# Substitutions in a minibinder against ribosomal protein uL22

The target is large ribosomal subunit protein uL22 from an unclassified Candidatus Sumerlaeota organism.

Target sequence: MVSRATARFQPVAPRKMRYVADLIRGMTVAEAQTALSLLHRPSAVPIIKRLLGSAAANSQRADSDDLVVGRIWVGGGPTLKRWRARALGRGVTIRKRSSHITIELTGPLGGSEEA

Starting binder sequence: SLIELIYEFGEEPLIKAIRKIKKLRKEFLKEYKKTKSPYKRRRLYRDYKKEQKKILIGLIYFQVITPILIPIAKLA

Computed backbone of the complex, before any changes:
Amino acid sequence: MVSRATARFQPVAPRKMRYVADLIRGMTVAEAQTALSLLHRPSAVPIIKRLLGSAAANSQRADSDDLVVGRIWVGGGPTLKRWRARALGRGVTIRKRSSHITIELTGPLGGSEEA
Amino acid sequence: SLIELIYEFGEEPLIKAIRKIKKLRKEFLKEYKKTKSPYKRRRLYRDYKKEQKKILIGLIYFQVITPILIPIAKLA
Repeated sequence: MVSRATARFQPVAPRKMRYVADLIRGMTVAEAQTALSLLHRPSAVPIIKRLLGSAAANSQRADSDDLVVGRIWVGGGPTLKRWRARALGRGVTIRKRSSHITIELTGPLGGSEEA
Repeated sequence: SLIELIYEFGEEPLIKAIRKIKKLRKEFLKEYKKTKSPYKRRRLYRDYKKEQKKILIGLIYFQVITPILIPIAKLA
């Protein structure tokens, strides 16, 4: 494992997050950024794209674009309750699922950097 | 419109390209593990990266021009 980044309490359902995570697992950073830019998944893509950039930056390597998404996983977060005002003097509770997502980057050849 | 045609195609070309890239890497790692020769390993990696770039360039080209060209191709 060369680097890791975690985003917690993201306001996206775990299933939506896992769909995108599963697509980029095993790709290099460059490949994943390209794929994320082409996906039409407006809730999950911005979060994962930023997190991938953070993981790449955490490596402090010039060749970070060649690092591989070795592990990526999504955990269910708490269900967030939000009060939304609908009419004066009334509101509704909105339940919003959240996610925790972690990206681990490995060397270009898989965990060879851990020696 | 062209936007509607993109919905008709969905994400299928992108998913196919992703599958190709993952298969290519899996095959590369299999061959990489068979040898300890630094020369063969560098050659395998270089060939893998070349093929990877071809798939990504093709995907980007396809995704940029597909909204324009697919309707024309269907008319022909």

All structures here are computed, and the effect of each sequence change is inferred from the predicted interface rather than measured.

## L14Q/I15L/I60V

The L14Q/I15L/I60V mutant is predicted to bind far more weakly than the starting design, which remains the running best.

In the starting binder, Leu14 on the first helix nestles against the target's Ala35, Leu38 and Leu39. Binder Ile15 only grazes target Tyr19 and Leu23, while Ile60 on the second helix rests on target Thr34. The mutant cannot be placed reliably, so there are no new contacts to compare. A polar amide on that greasy patch makes Gln14 the natural suspect, although the substitutions are not tested separately.

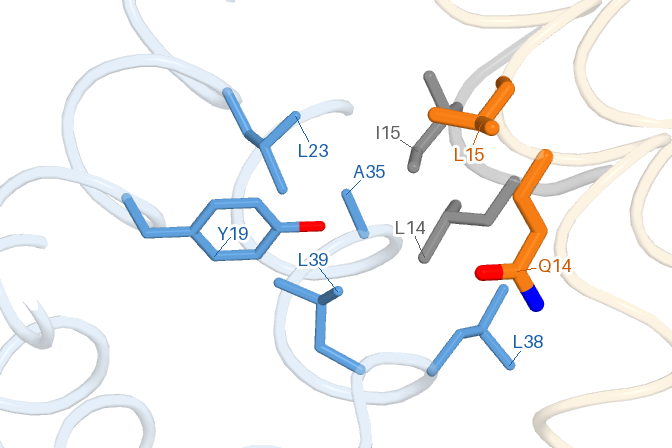
L14Q and I15L, laid onto the earlier design's pose near target Tyr19, Leu23, Ala35, Leu38 and Leu39, with old side chains gray, new ones orange and target residues blue. Only one of the repeated predictions is pictured each time, with dashes for its possible hydrogen bonds; the discussion ignores those that don't recur across predictions.

## L29F/Y45K/Q63N

Due to L29F/Y45K/Q63N, the predicted interaction is severely undermined, and the starting design stays.

Before the change, binder Leu29 brushes target Leu109, Tyr45 lightly meets target Asp66, and Gln63 lies against target Leu38. Afterward, no dependable binding arrangement emerges. Phenylalanine may be too bulky beside the Leu109 loop, or asparagine too short to cover Leu38, but these modest contacts do not readily explain so large a loss.

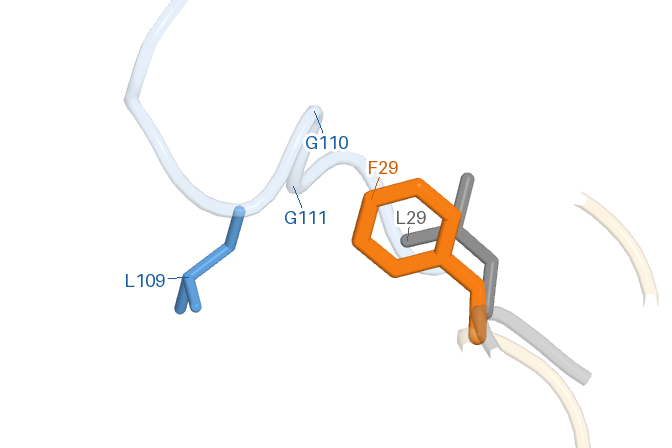
L29F beside target Leu109, Gly110 and Gly111.

## P13I

The predicted effect of P13I is that binding gets stronger, and this mutant becomes the running best.

Neither proline nor isoleucine at binder position 13 makes lasting contact with the target, so the benefit is probably indirect. Proline lacks the backbone NH used in helical hydrogen bonding. Replacing it may steady the first helix right between Glu11 and Leu14, which both engage the target.

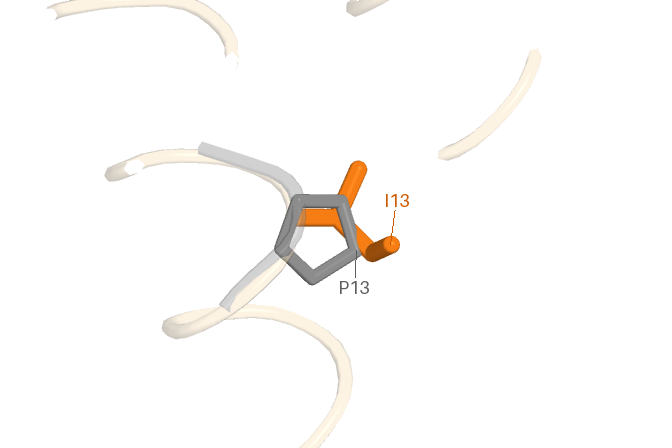
P13I, with no target residue close enough to be drawn.

## E11Q/I18F/L29S

If we introduce E11Q/I18F/L29S, what we can expect is much looser binding, so the running best keeps only P13I.

Binder Glu11 has several jobs: it hydrogen bonds to target Tyr19, leans on that ring and Leu39, and forms a salt bridge with target Arg41. Binder Ile18 sits against target Leu23 and Met27, and Leu29 now rests on target Leu109. The mutant has no trustworthy docked structure. Glutamine cannot supply the salt bridge, phenylalanine may crowd its site, and serine offers little nonpolar surface, so any of them could contribute.

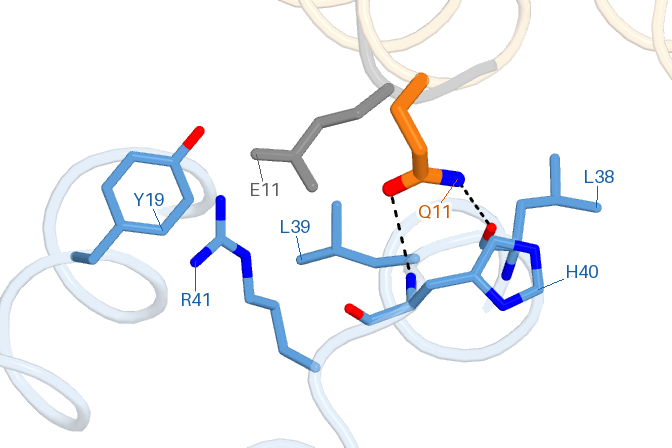
E11Q among target Tyr19, Leu38, Leu39, His40 and Arg41.

## I21L/L29V/I60K

The I21L/L29V/I60K mutant is predicted to bind more strongly than the running best, and all three substitutions carry forward.

Binder Leu21 lies against target Glu31 just as isoleucine did. Lys60 likewise keeps the contact with target Thr34, a reminder that lysine has a hydrocarbon stem beneath its charge. Val29 only skims target Pro108 and Leu109, where leucine sat more firmly on Leu109, and binder Ile18 loses target Leu23.

These contacts do not account for the gain. Leucine and lysine generally suit helices better than isoleucine, which might help, though valine goes the other way.

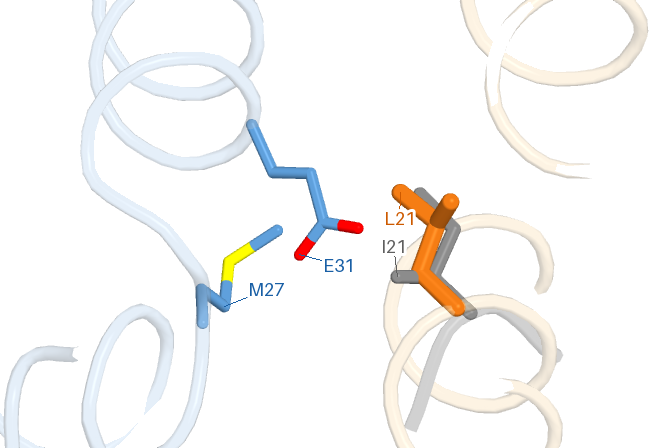
I21L next to target Met27 and Glu31.

## R25H/F62L/Q63K

Due to R25H/F62L/Q63K, the modelled interaction is reinforced, making this the new running best.

Binder His25 preserves arginine's hydrogen bond to the backbone of target Pro108 but gives up the contact with target Val68. On the second helix, Leu62 just reaches target Leu38, whereas phenylalanine had no regular partner, and Lys63 takes over glutamine's place against Leu38. The target's Thr34 is now covered by binder Leu59 instead of Lys60.

The second helix may be settling better along Thr34 and Leu38, but no single substitution can claim the credit.

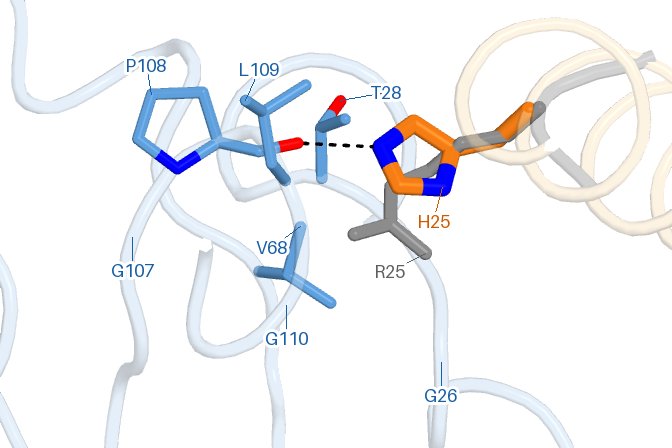
R25H near target Gly26, Thr28, Val68 and the stretch from Gly107 to Gly110.

## K26R

The expected effect of K26R is that binding gets neither stronger nor weaker, and Lys26 is retained.

Binder position 26 has no consistent target partner with either side chain. Exchanging one long, positive residue for another away from the contact surface gives the target little to respond to.

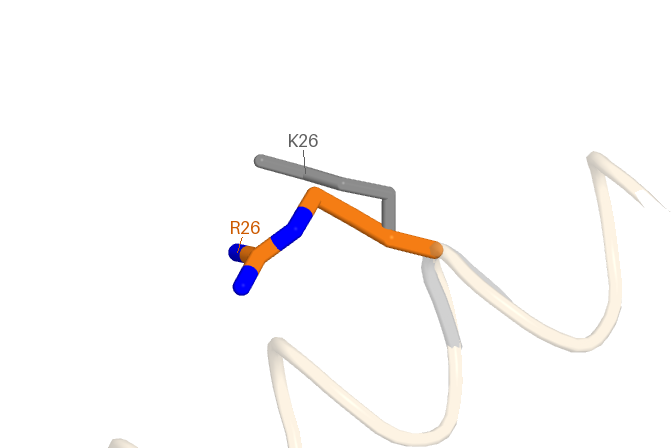
K26R, with no target residue near enough to appear.

## Y48W/L69R/A76Q

If we introduce Y48W/L69R/A76Q, what the prediction shows is steady binding, so none is adopted.

Binder Tyr48 only grazes target Thr28 and Glu31. The larger tryptophan settles onto Thr28, and binder Gln52 gains a hydrogen bond to that same threonine. Binder positions 69 and 76 stay clear of the target before and after. The added contacts bring no evident benefit, though opposing effects could be hidden in a combined mutant.

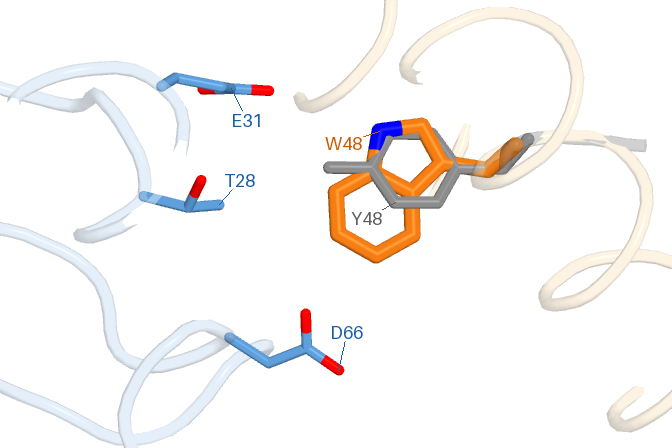
Y48W beside target Thr28, Glu31 and Asp66.

## F28H/Y32F/Y45R

The F28H/Y32F/Y45R mutant is predicted to bind more weakly than the running best, and it is set aside.

Binder Phe28 and Tyr32 both lie against target Leu109. His28 keeps that contact with a more polar ring, while Phe32 shifts to target Gly110. Binder Tyr45, which hydrogen bonds to target Asp66 in the running best, becomes an arginine that instead bonds to the backbone of target Leu109 and Gly111 and lies along Glu113.

The changes spread. Binder His25 trades its bond to target Pro108 for one to the Gly26 backbone and moves against Leu109, while binder Tyr48 bonds to target Glu31. Binder Ile18 and Lys22 lose target Ala35 and Met27, respectively. The new hydrogen bonds apparently fail to compensate for the disturbed fit.

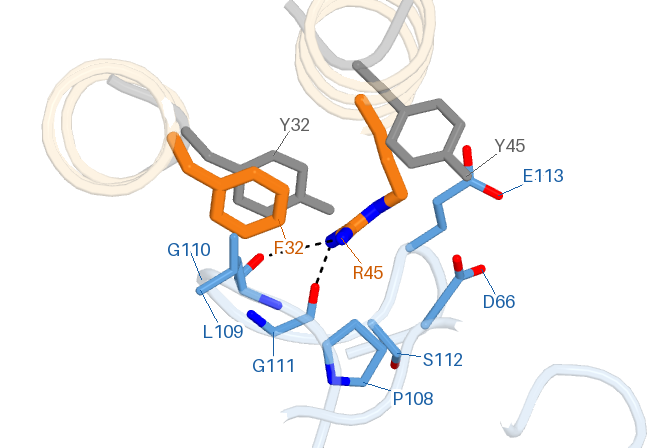
Y45R and Y32F near target Asp66 and the loop from Pro108 to Glu113.

## K34A/K36S/D47R

Due to K34A/K36S/D47R, the predicted interaction is essentially undisturbed, and the running best stands.

Binder positions 34 and 47 do not engage the target in either design. Lys36, in the loop between the binder's helices, has a faint contact with target Glu114 that serine drops. That contact seems dispensable, and even the charge reversal at position 47 appears to be tolerated in this combination.

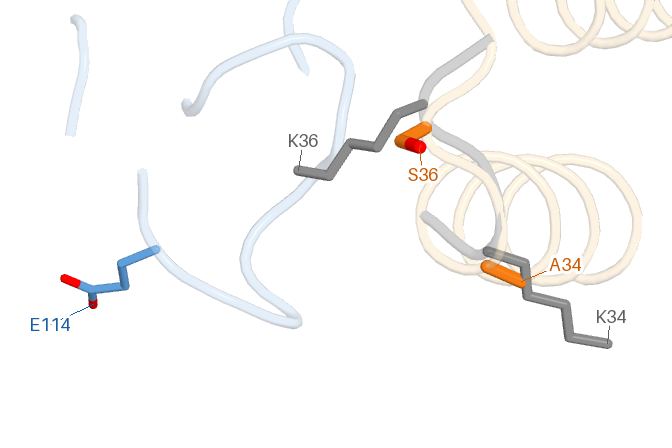
K36S and K34A, shown with target Glu114.

## Y45W/K49E/L59Y

The predicted effect of Y45W/K49E/L59Y is that binding gets weaker, so these substitutions are discarded.

In the running best, target Asp66 accepts a hydrogen bond from binder Tyr45 and forms a salt bridge with binder Lys49. Trp45 rests on target Pro108 instead, and Glu49 puts a negative charge close to the aspartate, plausibly turning attraction into repulsion. Binder Tyr59 also barely reaches target Leu38, where leucine covered both Thr34 and Leu38.

Binder Ile15 picks up target Leu23, and Tyr48 bonds to target Glu31, but this seems too little to offset the losses.

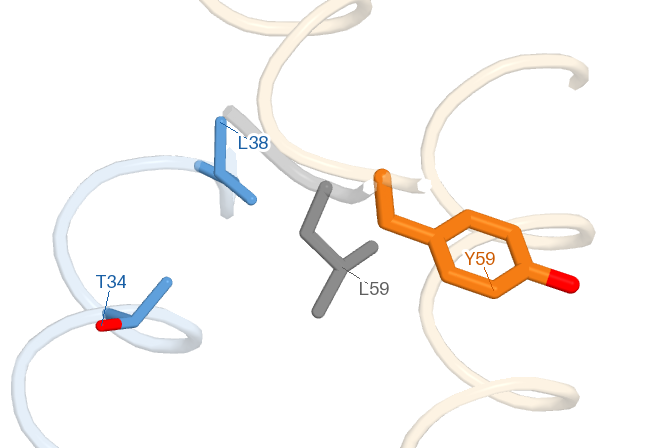
L59Y beside target Thr34 and Leu38.

## K49N/Q52K/L56Y

If we introduce K49N/Q52K/L56Y, what we can expect is looser binding, and the running best is kept.

The short, neutral Asn49 loses the binder's salt bridge to target Asp66, and Tyr45's hydrogen bond to Asp66 goes too. Binder Lys52 stays against target Glu31, with a salt bridge replacing glutamine's hydrogen bond. Binder Tyr56 keeps leucine's contact with Glu31 but leaves target Thr34, as does binder Leu59.

A new salt bridge is thus no guarantee of improvement. Losing Asp66 is common to this mutant and both earlier Tyr45 mutants made on this background, which suggests it matters, although each also disrupts something else.

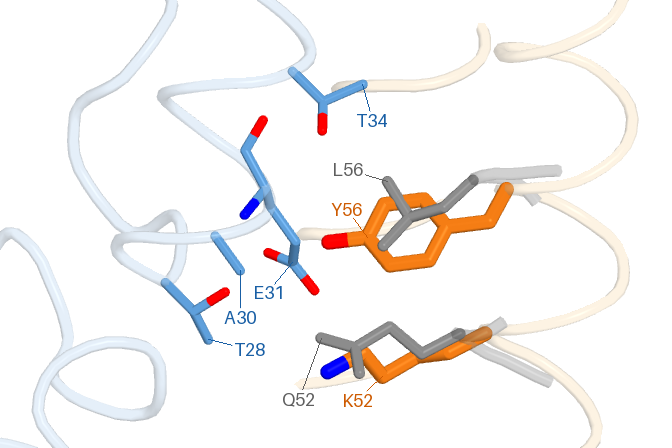
L56Y and Q52K near target Thr28, Ala30, Glu31 and Thr34.

## Y48W

The Y48W mutant is expected to bind on par with the running best, so tyrosine stays.

Binder Trp48 lies against target Thr28 and Asp66, replacing tyrosine's glancing contacts with Thr28 and Glu31. With the substitution isolated, we can see that extra aromatic surface earns no predicted advantage here, perhaps because these polar neighbors offer little hydrophobic area to bury.

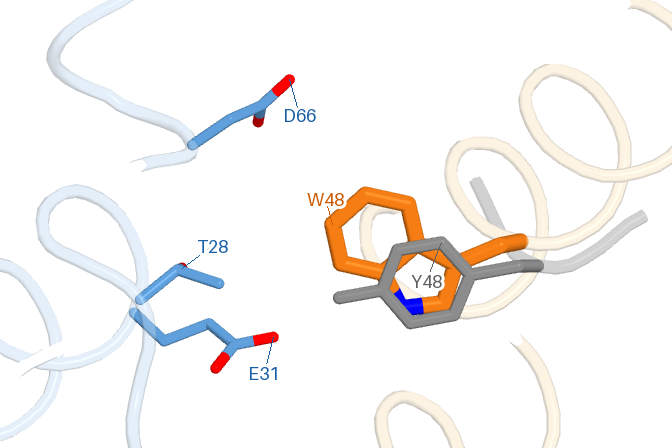
Y48W with target Thr28, Glu31 and Asp66.

## L21F/F28L/K36R

Due to L21F/F28L/K36R, the computed interaction is left about as strong as before, and nothing carries forward.

Binder Phe21 adds target Met27 to leucine's contact with Glu31. Leu28 remains against target Leu109, while Arg36 loses lysine's slight touch on target Glu114. Elsewhere, binder Ile18 regains target Leu23, Lys22 bonds to the backbone of target Asp22, and His25 meets target Val68, but Glu11 no longer leans on target Tyr19.

Binder positions 21 and 28 seem to accept either an aliphatic or an aromatic side chain, at least when swapped together.

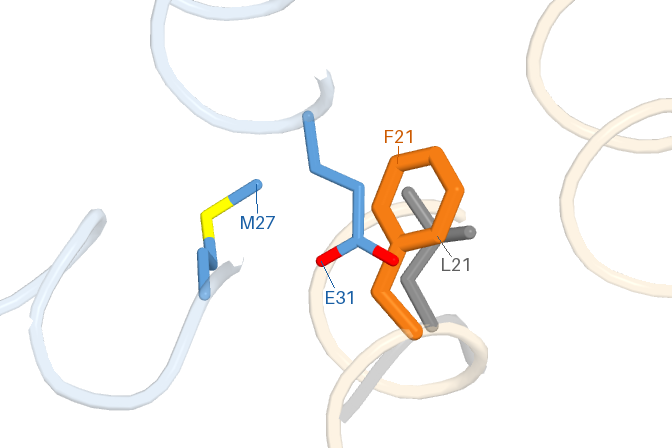
L21F beside target Met27 and Glu31.

## V29I/Y48W/Y61K

The modelled effect of V29I/Y48W/Y61K is that binding strength hardly moves, leaving the running best in place.

Binder Val29 rests on target Leu109 in the running best, and isoleucine does the same. Trp48 again settles on target Thr28, while binder position 61 stays out of contact. Binder His25, Gln52 and Lys60 gain target Val68, Thr28 and Thr34, respectively, and Lys22 loses target Met27. This looks like minor reshuffling around an intact interface.

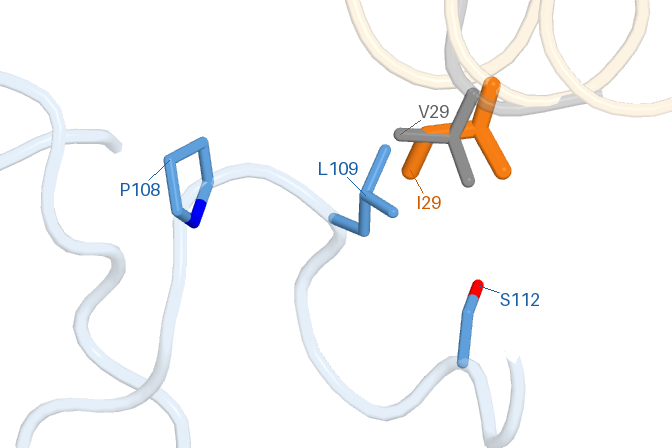
V29I near target Pro108, Leu109 and Ser112.

## E11F/K33R/L56A

If we introduce E11F/K33R/L56A, what the prediction shows is far looser binding, and the mutant is dropped.

Phenylalanine can reproduce neither binder Glu11's hydrogen bond to target Tyr19 nor its salt bridge to target Arg41. Alanine removes most of the side chain that binder Leu56 lays across target Glu31 and Thr34. Binder Lys33 has no regular target partner, making K33R the least likely cause.

The mutant's position on the target is too uncertain to read contacts from. Both mutants that replace Glu11 fare this way, which points to its importance without isolating it.

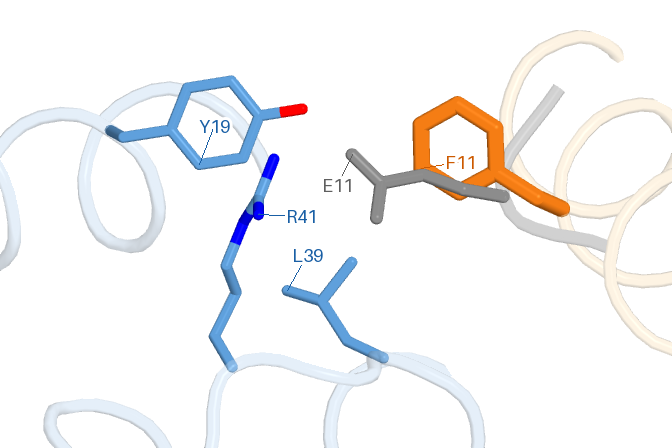
E11F near target Tyr19, Leu39 and Arg41.

## The final design and what the target wants

The best design overall carries P13I/I21L/R25H/L29V/I60K/F62L/Q63K. Its interface is confidently modelled, and it is predicted to bind far better than the starting design.

Final binder sequence: SLIELIYEFGEEILIKAIRKLKKLHKEFVKEYKKTKSPYKRRRLYRDYKKEQKKILIGLKYLKVITPILIPIAKLA

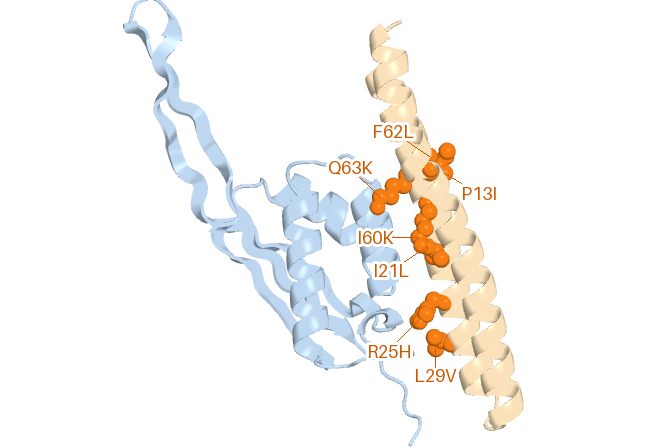
The final complex, with the target pale blue, the binder pale orange and side chains that differ from the start as orange spheres.

On the binder's first helix, the predictions favor an acidic Glu11 facing target Tyr19 and Arg41, with aliphatic Leu14 and Ile18 covering target Met27, Ala35, Leu38 and Leu39. Binder Lys22 donates hydrogen bonds to the target backbone at Leu23 and Arg25, and His25 does so at Pro108. Binder Phe28, Val29 and Tyr32 gather around target Leu109, with leucine apparently acceptable at 28 and isoleucine at 29.

On the second helix, they favor Tyr45 and a positive Lys49 for target Asp66, and Gln52 as a hydrogen bonding partner for target Glu31. Binder Leu56 and Leu59 fit along target Glu31, Thr34 and Leu38, with the long Lys63 also resting on Leu38.

The predictions argue against proline at binder position 13. More tentatively, since the evidence comes from combined substitutions, they disfavor removing the charge at 11, making 14 polar, abandoning target Asp66, and replacing the leucines at 56 and 59 with much larger or smaller residues. Extra bulk at 48 and the changes tried at outlying positions such as 26, 34 and 47 offer no predicted gain.